# Nanobody swaps against a Pseudomonas Ig-like domain

A lone phenylalanine stood out among the threonines, leucines and glutamines that lined the strands of this binding site. It belonged to the target, a bacterial Ig-like domain-containing protein from Pseudomonas, and the binder was a nanobody (VHH).

Target sequence: MVTSQGDDNMATSTQELKAPKIDEPSEGARVENQVRFKGAGVPGATVQITKVEDQHLVLTTLVLADGTWAGTANENLEGLITVSAFQTLNQNTSPASPHRKFTVK

Starting nanobody: EVQLQESGGGLVQAGGSLRLSCAASGSITGNVIYGWYRQAPGKQREVVAVIDNNRETQYVDSVKGRFTISRDNAKNTVYLQMNSLKPEDTAVYYCNVLEVLLRKYGEWGKGTLVTVSS

Folding the sequences together gives this model.
């Protein structure tokens, strides 16, 4: 079911859920634990952030009505971290976002 | 493929409680996120609550403080305790599991109807 399609909604691809955006940590940032993530997505979706190397789940959070999401990593991270995010809405799953690299000290 | 079967719905007066159960069967590997979703007549299915491998939970604002999601990994079962029910909670409730590595949900079940009368 697609709420925004044709008469329903929107935008460009009404059947395709776009990857979420990771805004923080910024590329190349040096951050401390507990690592906070922030970004944008489709209101009502869930966002999953995983480490690229082993696909370990770092955070699940919900996209708010204003299209933003935020959350704190579910455990301490160490060293150079590469993550990617995807979002899900209803039965649709987005592609993964571009990789985000940052360092935890 | 993972199959889901919901149970526990019914008719309840406003202010009442229900406990929903969801049994997952099939092959599940790796990190998963269980969730409860609901669909009211004429509306899209929406997320209600999710729970990850570390038992971290997230809830939509309209149910925070009233609903609790939990999981029993040994039984591959997820629960939704719904307290202080309101007429606007009336919907068909579905559970599903997201296999994080595959970025794939299991097959949606038929759901279980919750009707909250005033």
């Amino acid at each position: 079911m697609v709420t925004s399609q044709g008469d329903d909604n929107m935008a460009t691809s009404t059947q395709e859920l776009k990857a979420p955006k990771i805004d923080e940590p910024s590329e190349g940032a040096r951050v401390e634990n507990q690592v906070r993530f922030k970004g944008a997505g489709v209101p009502g979706a869930t966002v999953q952030i995983t480490k690229v190397e082993d696909q370990h789940l770092v955070l699940t959070t919900l996209v708010l009505a204003d299209g933003t999401w935020a959350g704190t990593a579910n455990e301490n991270l160490e060293g150079l971290i590469t993550v990617s995010a995807f979002q899900t809405l209803n039965q649709n799953t987005s592609p993964a976002s571009p990789h985000r690299k940052f360092t935890v000290k | 493929e993972v199959q889901l079967q919901e149970s526990g719905g019914g008719l309840v007066q406003a202010g009442g409680s229900l406990r929903l159960s969801c049994a997952a069967s099939g092959s599940i590997t790796g990190n998963v996120i269980y969730g409860w979703y609901r669909q009211a007549p004429g509306k899209q299915r929406e997320v209600v609550a999710v729970i990850d491998n570390n038992r971290e939970t997230q809830y939509v604002d309209s149910v925070k403080g009233r609903f609790t999601i939990s999981r029993d990994n040994a039984k591959n079962t997820v629960y939704l305790q719904m307290n202080s029910l309101k007429p606007e909670d009336t919907a068909v409730y579905y559970c599903n599991v997201l296999e994080v590595l595959l970025r794939k949900y299991g097959e949606w079940g038929k759901g279980t109807l919750v009707t909250v009368s005033s």

All structures and binding outcomes here were predicted by computer modelling of the interface, and none was measured. Numbering ran sequentially along each chain, without an antibody scheme, and residues are the nanobody's unless marked as the target's.

At the start, L98, V100 and R103 of CDR3 gathered around that phenylalanine, target F86. CDR1 and CDR2 both reached target L57, while framework residues V47 and W108 met target L62 and Q91, respectively. Each mutant was made from and compared with the reference, the best design up to that point.

## 1. I33→F

I33, in CDR1, rested against target Q48, L57 and T60. With phenylalanine there, the nanobody was predicted to bind far more weakly, and the swap was dropped. The mutant could not be placed reliably on the target, possibly because the ring was too large for the space between those residues.

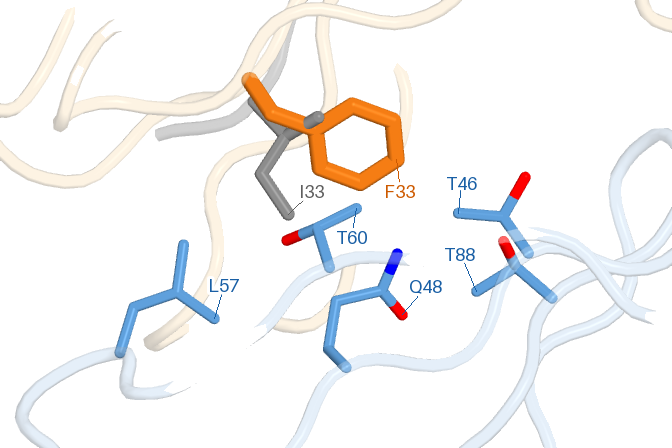
I33→F beside target Q48, L57 and T60, with the old side chain in gray, the new one in orange and target residues in blue. These views use one predicted model apiece and draw its polar contacts as dashes; the text goes by what most predictions agree on, which may be fewer bonds.

## 2. L98→N + R103→Y

In CDR3, L98 lay against target Q48, F86 and T88, while R103 touched target F86 and hydrogen-bonded through its backbone to target T93. The mutant underperformed in silico and was set aside. It adopted a different pose, with N98 hydrogen-bonded to target T46, and Y103 bonded to target Q48 and touching target F86. Losing leucine's nonpolar surface may have unseated the loop, though neither swap was tested alone.

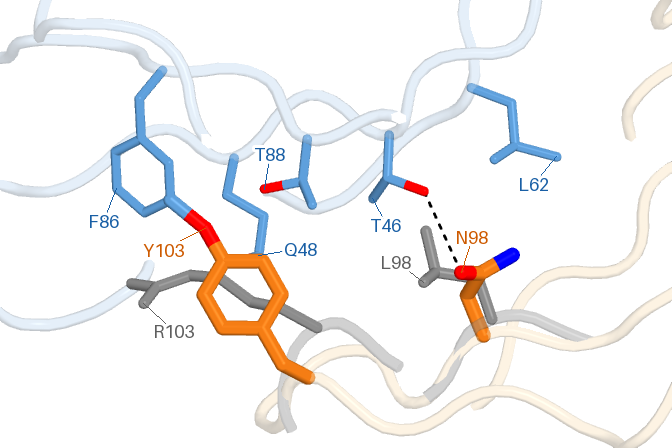
L98→N + R103→Y near target T46, Q48, F86 and T88, with the old binder laid onto the new pose.

## 3. I33→K + N54→Y + R103→K

I33 contacted target Q48, L57 and T60, N54 in CDR2 grazed target N74, and R103 met target F86 and T93. The modelled interface deteriorated sharply, so the reference stood. No dependable pose emerged. Burying a long, charged lysine at position 33 was a plausible cause, but the other swaps could have contributed.

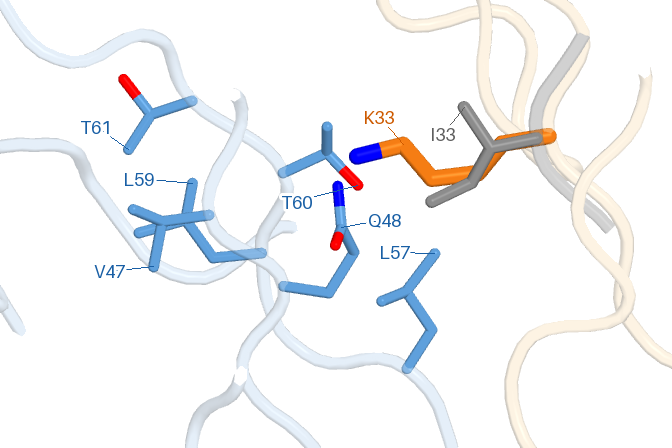
I33→K near target Q48, L57 and T60, with the mutant laid onto the earlier design's pose.

## 4. L101→N

L101, in CDR3, leaned on Q55 in a target loop. Predicted binding was essentially unchanged, and leucine stayed. Asparagine kept the same contact, and R103 gained packing against target T93. The polar glutamine apparently had no need of a hydrophobic partner.

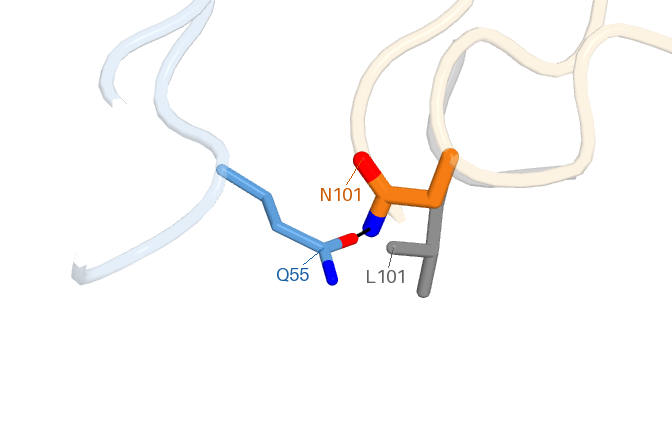
L101→N next to target Q55.

## 5. Y59→M + R103→K + Y105→L

Y59 in CDR2 only brushed target L62. In CDR3, R103 met target F86 and T93, and Y105 lay against target T88 and hydrogen-bonded to it. The mutant performed about as well as the reference in silico and was not kept. M59 remained peripheral, K103 touched target F86 and bonded to target Q55, and L105 met target Q91. The tyrosine's hydrogen bond seemed dispensable, unless the new contacts offset its loss.

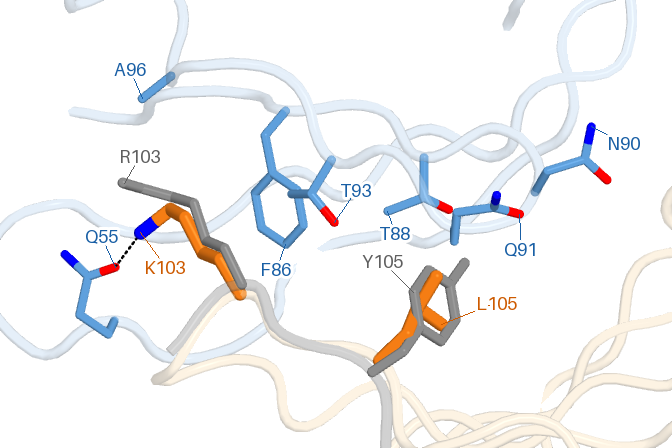
R103→K + Y105→L among target Q55, F86, T88, Q91 and T93.

## 6. I33→V

This swap took one carbon from the CDR1 side chain lying against target Q48, L57 and T60. The mutant was predicted to bind more tightly and became the reference. V33 retained only target T60, while N54 settled against target N74. A smaller side chain with the same β-branching may have relieved crowding and let CDR2 approach the target.

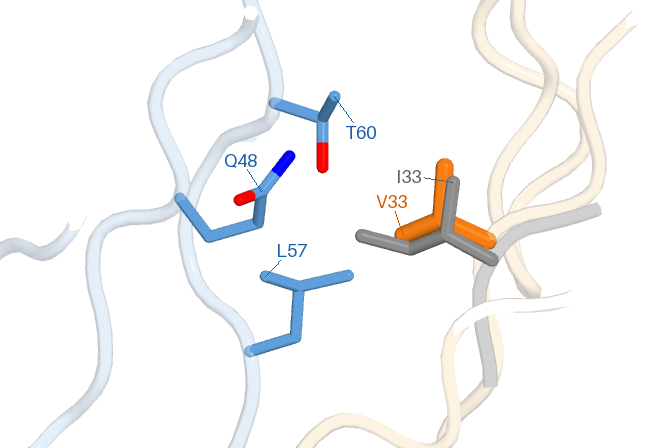
I33→V with target Q48, L57 and T60.

## 7. V33→H

V33 sat against target T60. Histidine in its place was expected to reduce affinity greatly, and valine was retained. The model found no trustworthy arrangement for the complex. Together with the phenylalanine and lysine mutants, this suggested a size limit at position 33, whatever the polarity of the side chain.

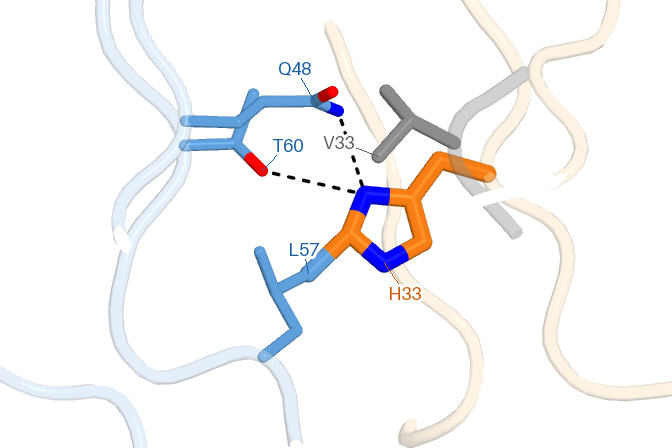
V33→H with target Q48, L57 and T60.

## 8. N31→D + V100→Y

N31 in CDR1 touched target L57, and V100 in CDR3 bridged target L57 and F86. The pair underperformed by a wide margin in silico and was discarded. The pose shifted, leaving D31 without a lasting contact. Y100 left target F86 to lie against target T50 and L57, hydrogen-bonding to the latter's backbone. V50 gained target L62, but N54 lost target N74. Either the bulky ring or a negative charge beside a leucine could have displaced the binder.

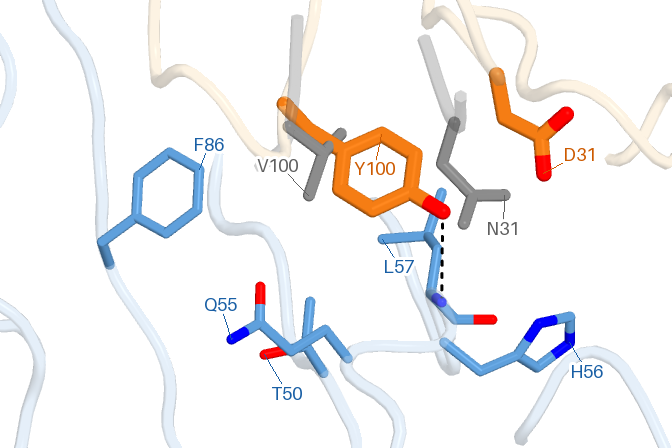
N31→D + V100→Y near target T50, L57 and F86.

## 9. E56→K + Y105→I

E56 in CDR2 scarcely reached target N74, while Y105 hydrogen-bonded to target T88 and rested on target T88 and Q91. The modelled interface improved, and both swaps were carried forward. K56 hydrogen-bonded to target N74 and the backbone of target T72, and I105 stayed against target T88. V50 gained target L62, and W108 moved from target Q91 to target N90. Unlike glutamate, lysine can donate a hydrogen bond to a backbone carbonyl, which may have helped, although its share could not be separated from the isoleucine's.

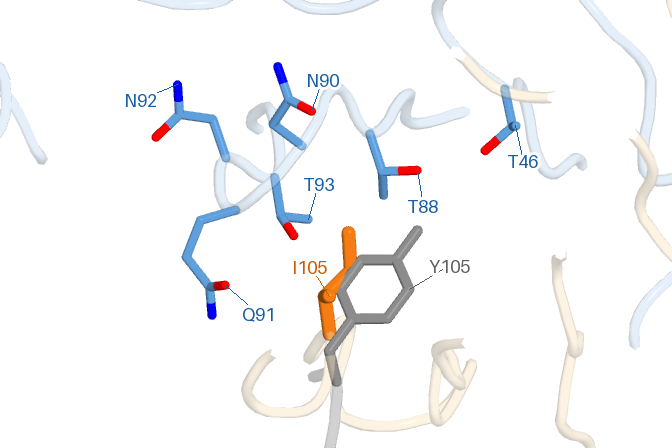
Y105→I near target T88, N90 and Q91.

## 10. N31→L + K56→N + L98→N

N31 touched target L57, K56 bonded to target T72 and N74, and L98 covered target Q48, F86 and T88. Predicted binding was much weaker, and none of the swaps was kept. L31 met target H56 and L57, N56 held target N74 but not T72, and N98 only hydrogen-bonded to target Q48. D52 gained target L57, while R103 lost its backbone bond to target T93. As in mutant 2, lost packing at position 98 was a suspect, here alongside the shorter reach at position 56.

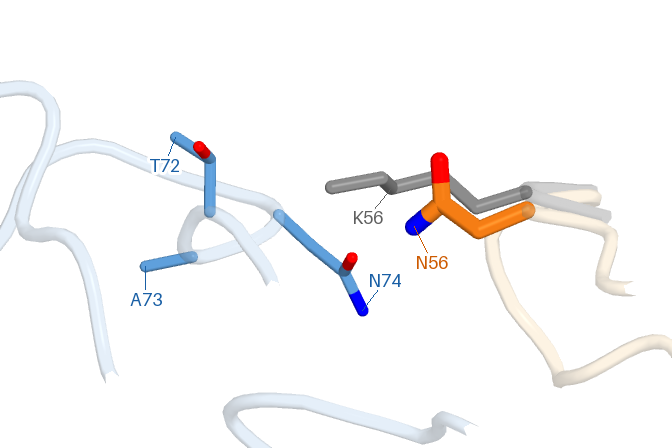
K56→N beside target T72, A73 and N74.

## 11. Q58→E

Q58, in CDR2, lay across target T61 and L62. The swap was expected to leave affinity about the same, so the reference held. Glutamate made the same contacts, suggesting that shape mattered more than charge here.

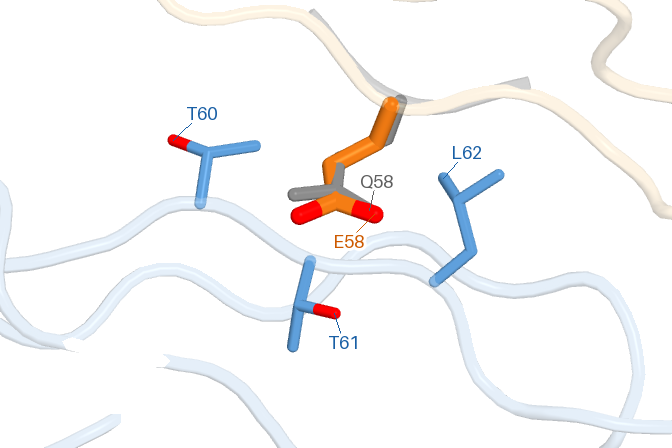
Q58→E with target T60, T61 and L62.

## 12. Y59→F + V100→T

Y59 skimmed target L62, and V100 sat between target L57 and F86. The mutant underperformed in silico and was dropped. F59 was as marginal as the tyrosine had been, while T100 made only glancing contact with valine's former partners. Threonine resembles valine but has a hydroxyl in place of a methyl, so a poor match to this hydrophobic patch was the likelier cause, though it was not isolated.

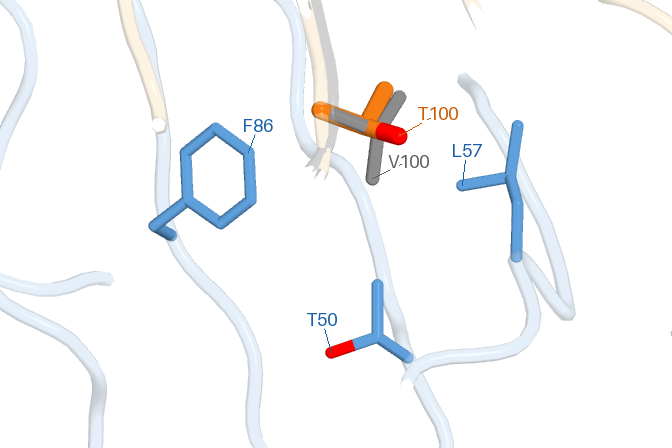
V100→T with target T50, L57 and F86.

## 13. N54→V + T57→P + L101→S

In CDR2, N54 lay at the fringe of target N74 and E75, and T57 had no stable partner. L101 touched target Q55. The swaps together were expected to enhance affinity, and this mutant became the reference. V54 rested on target N74, P57 stayed clear of the target, and S101 kept target Q55. N31 gained a hydrogen bond to the backbone of target L57. Closer packing by valine or stiffening of CDR2 by proline might have helped, but no single swap could be credited.

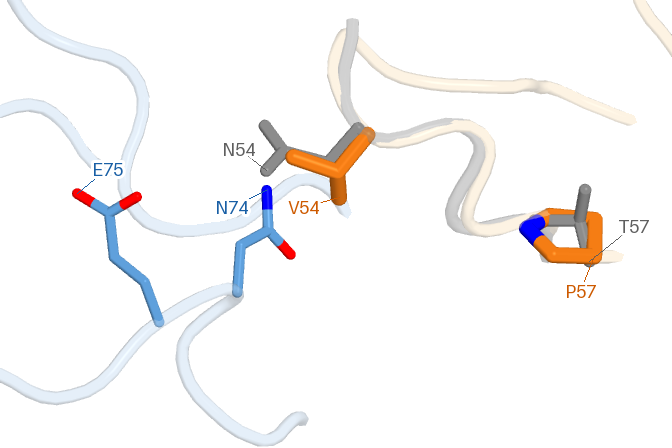
N54→V + T57→P with target N74 and E75.

## 14. T29→G + R55→D

Neither T29 in CDR1 nor R55 in CDR2 engaged the target consistently. Predicted binding stayed level, and the swaps were not adopted. The new residues also lacked partners, while N31 traded packing against target L57 for a bond to the backbone of target Q55. Even a charge reversal was tolerated, probably because it lay outside the interface.

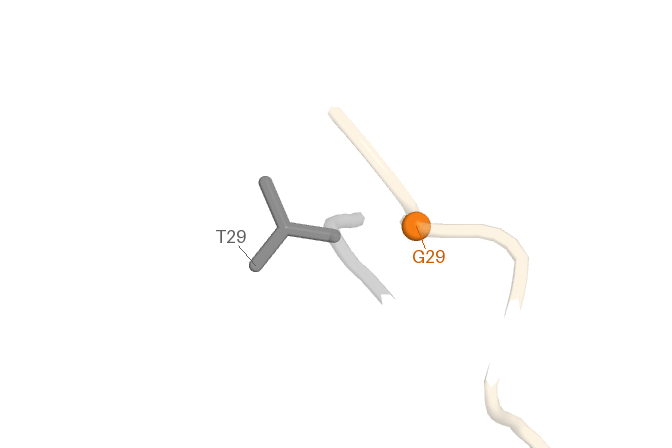
T29→G, with no target residue near enough to draw.

## 15. E99→D

E99 sat between L98 and V100 in CDR3 but made no persistent contact itself. The mutant roughly matched the reference in silico and was left behind. D99 was likewise unengaged. N31 made the same trade as in mutant 14, and V50 lost target L62, which suggested that these contacts could vary at little cost.

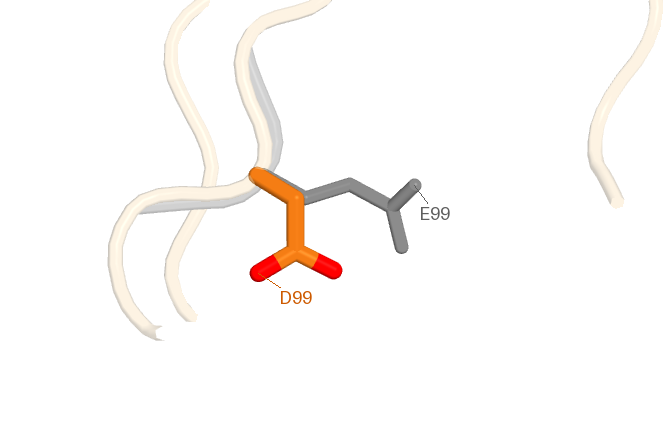
E99→D, with no target residue within drawing range.

## 16. R55→D + E99→D + G106→L

R55 and E99 had no regular partners, and G106 in CDR3 just grazed target Q91. Expected affinity hardly moved, and the reference remained. None of the new side chains held on to the target. N31 exchanged target L57 for the backbone of target Q55, V33 lost target T60, R103 gained target A96, and W108 gained target Q91. These gains and losses may have balanced out.

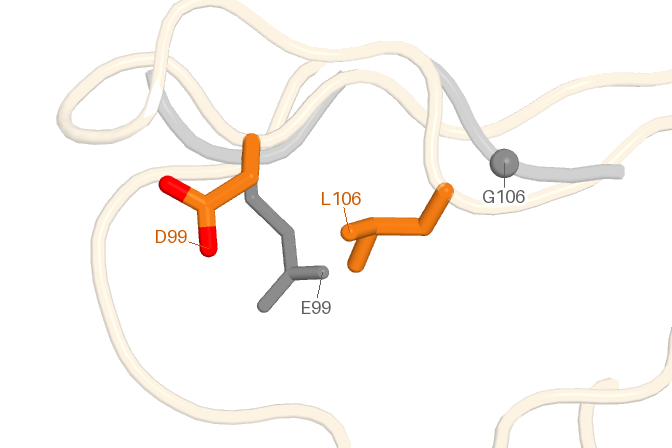
E99→D + G106→L, with no target residue close enough to show.

## 17. N53→Q + L98→Y + G106→T

N53 in CDR2 hydrogen-bonded to target N74, L98 lay against target Q48, F86 and T88, and G106 brushed target Q91. The modelled interface deteriorated, and the mutant was rejected. Q53 lost its hold, Y98 touched target Q48, T88 and T93 but not F86, and the backbone of T106 bonded to target Q91, which W108 also reached. V100 lost target F86, and the hydrogen bonds from N31 to target L57 and from K56 to target N74 disappeared. The tyrosine may have pushed CDR3 off the phenylalanine, or the longer glutamine may have disturbed CDR2.

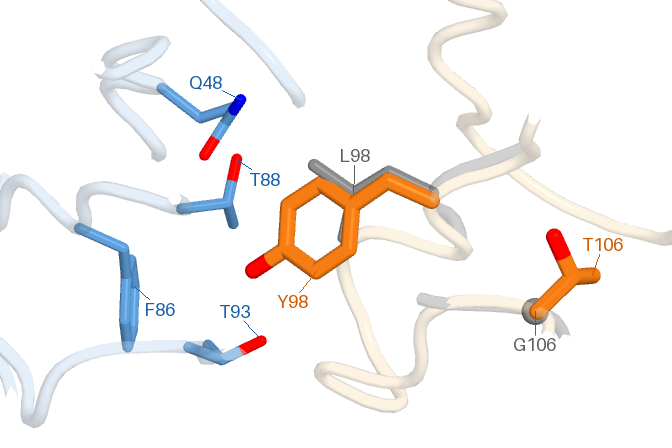
L98→Y + G106→T with target Q48, F86, T88 and T93.

## The final design

The best design overall was mutant 13, which carried I33→V + N54→V + E56→K + T57→P + L101→S + Y105→I. It was predicted to bind far more tightly than the starting nanobody, and its interface was modelled with confidence.

Final nanobody: EVQLQESGGGLVQAGGSLRLSCAASGSITGNVVYGWYRQAPGKQREVVAVIDNVRKPQYVDSVKGRFTISRDNAKNTVYLQMNSLKPEDTAVYYCNVLEVSLRKIGEWGKGTLVTVSS

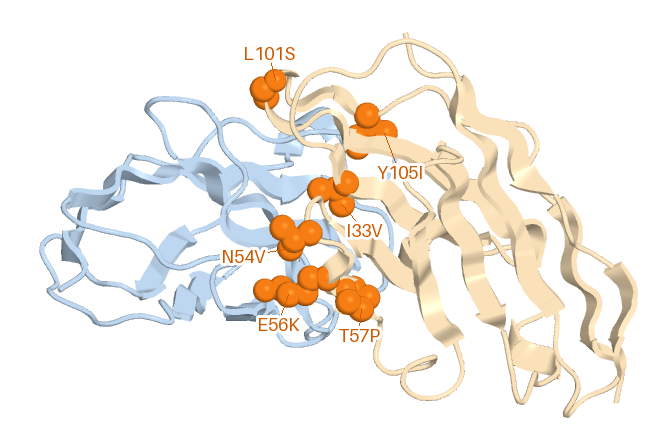
The whole final complex, with the target in pale blue, the binder in pale orange and the side chains that differ from the start as orange spheres.

## What the target wanted from a binder

The predictions favored compact aliphatic side chains over the middle of the site: leucine at 98 against target Q48, F86 and T88, valine at 100 between target L57 and F86, and valine at 33 beside target T60. Position 33 gave the cleanest evidence, since single swaps put valine above isoleucine and both far above the rings. Nearby, R103 supplied a long side chain against target F86, and isoleucine at 105 covered target T88 and Q91 without needing a hydroxyl.

At the target's loops, the favored design relied more on hydrogen bonds. D52, N53 and K56 converged on target N74 with V54 alongside, and the lysine was long enough to reach the backbone of target T72. N31 bonded to target H56 and the backbone of target L57. Elsewhere, V47, V50 and Q58 covered target L62, and W108 met target N90 and Q91. Position 101 accepted small polar residues, and the swaps tried at 29, 55, 58 and 99 made little predicted difference.

The predictions argued most clearly against bulk at position 33. They also disfavored every mutant with a polar or aromatic replacement at 98 or 100, each of which loosened that position's contact with target F86, although those swaps were only tested in combination with others.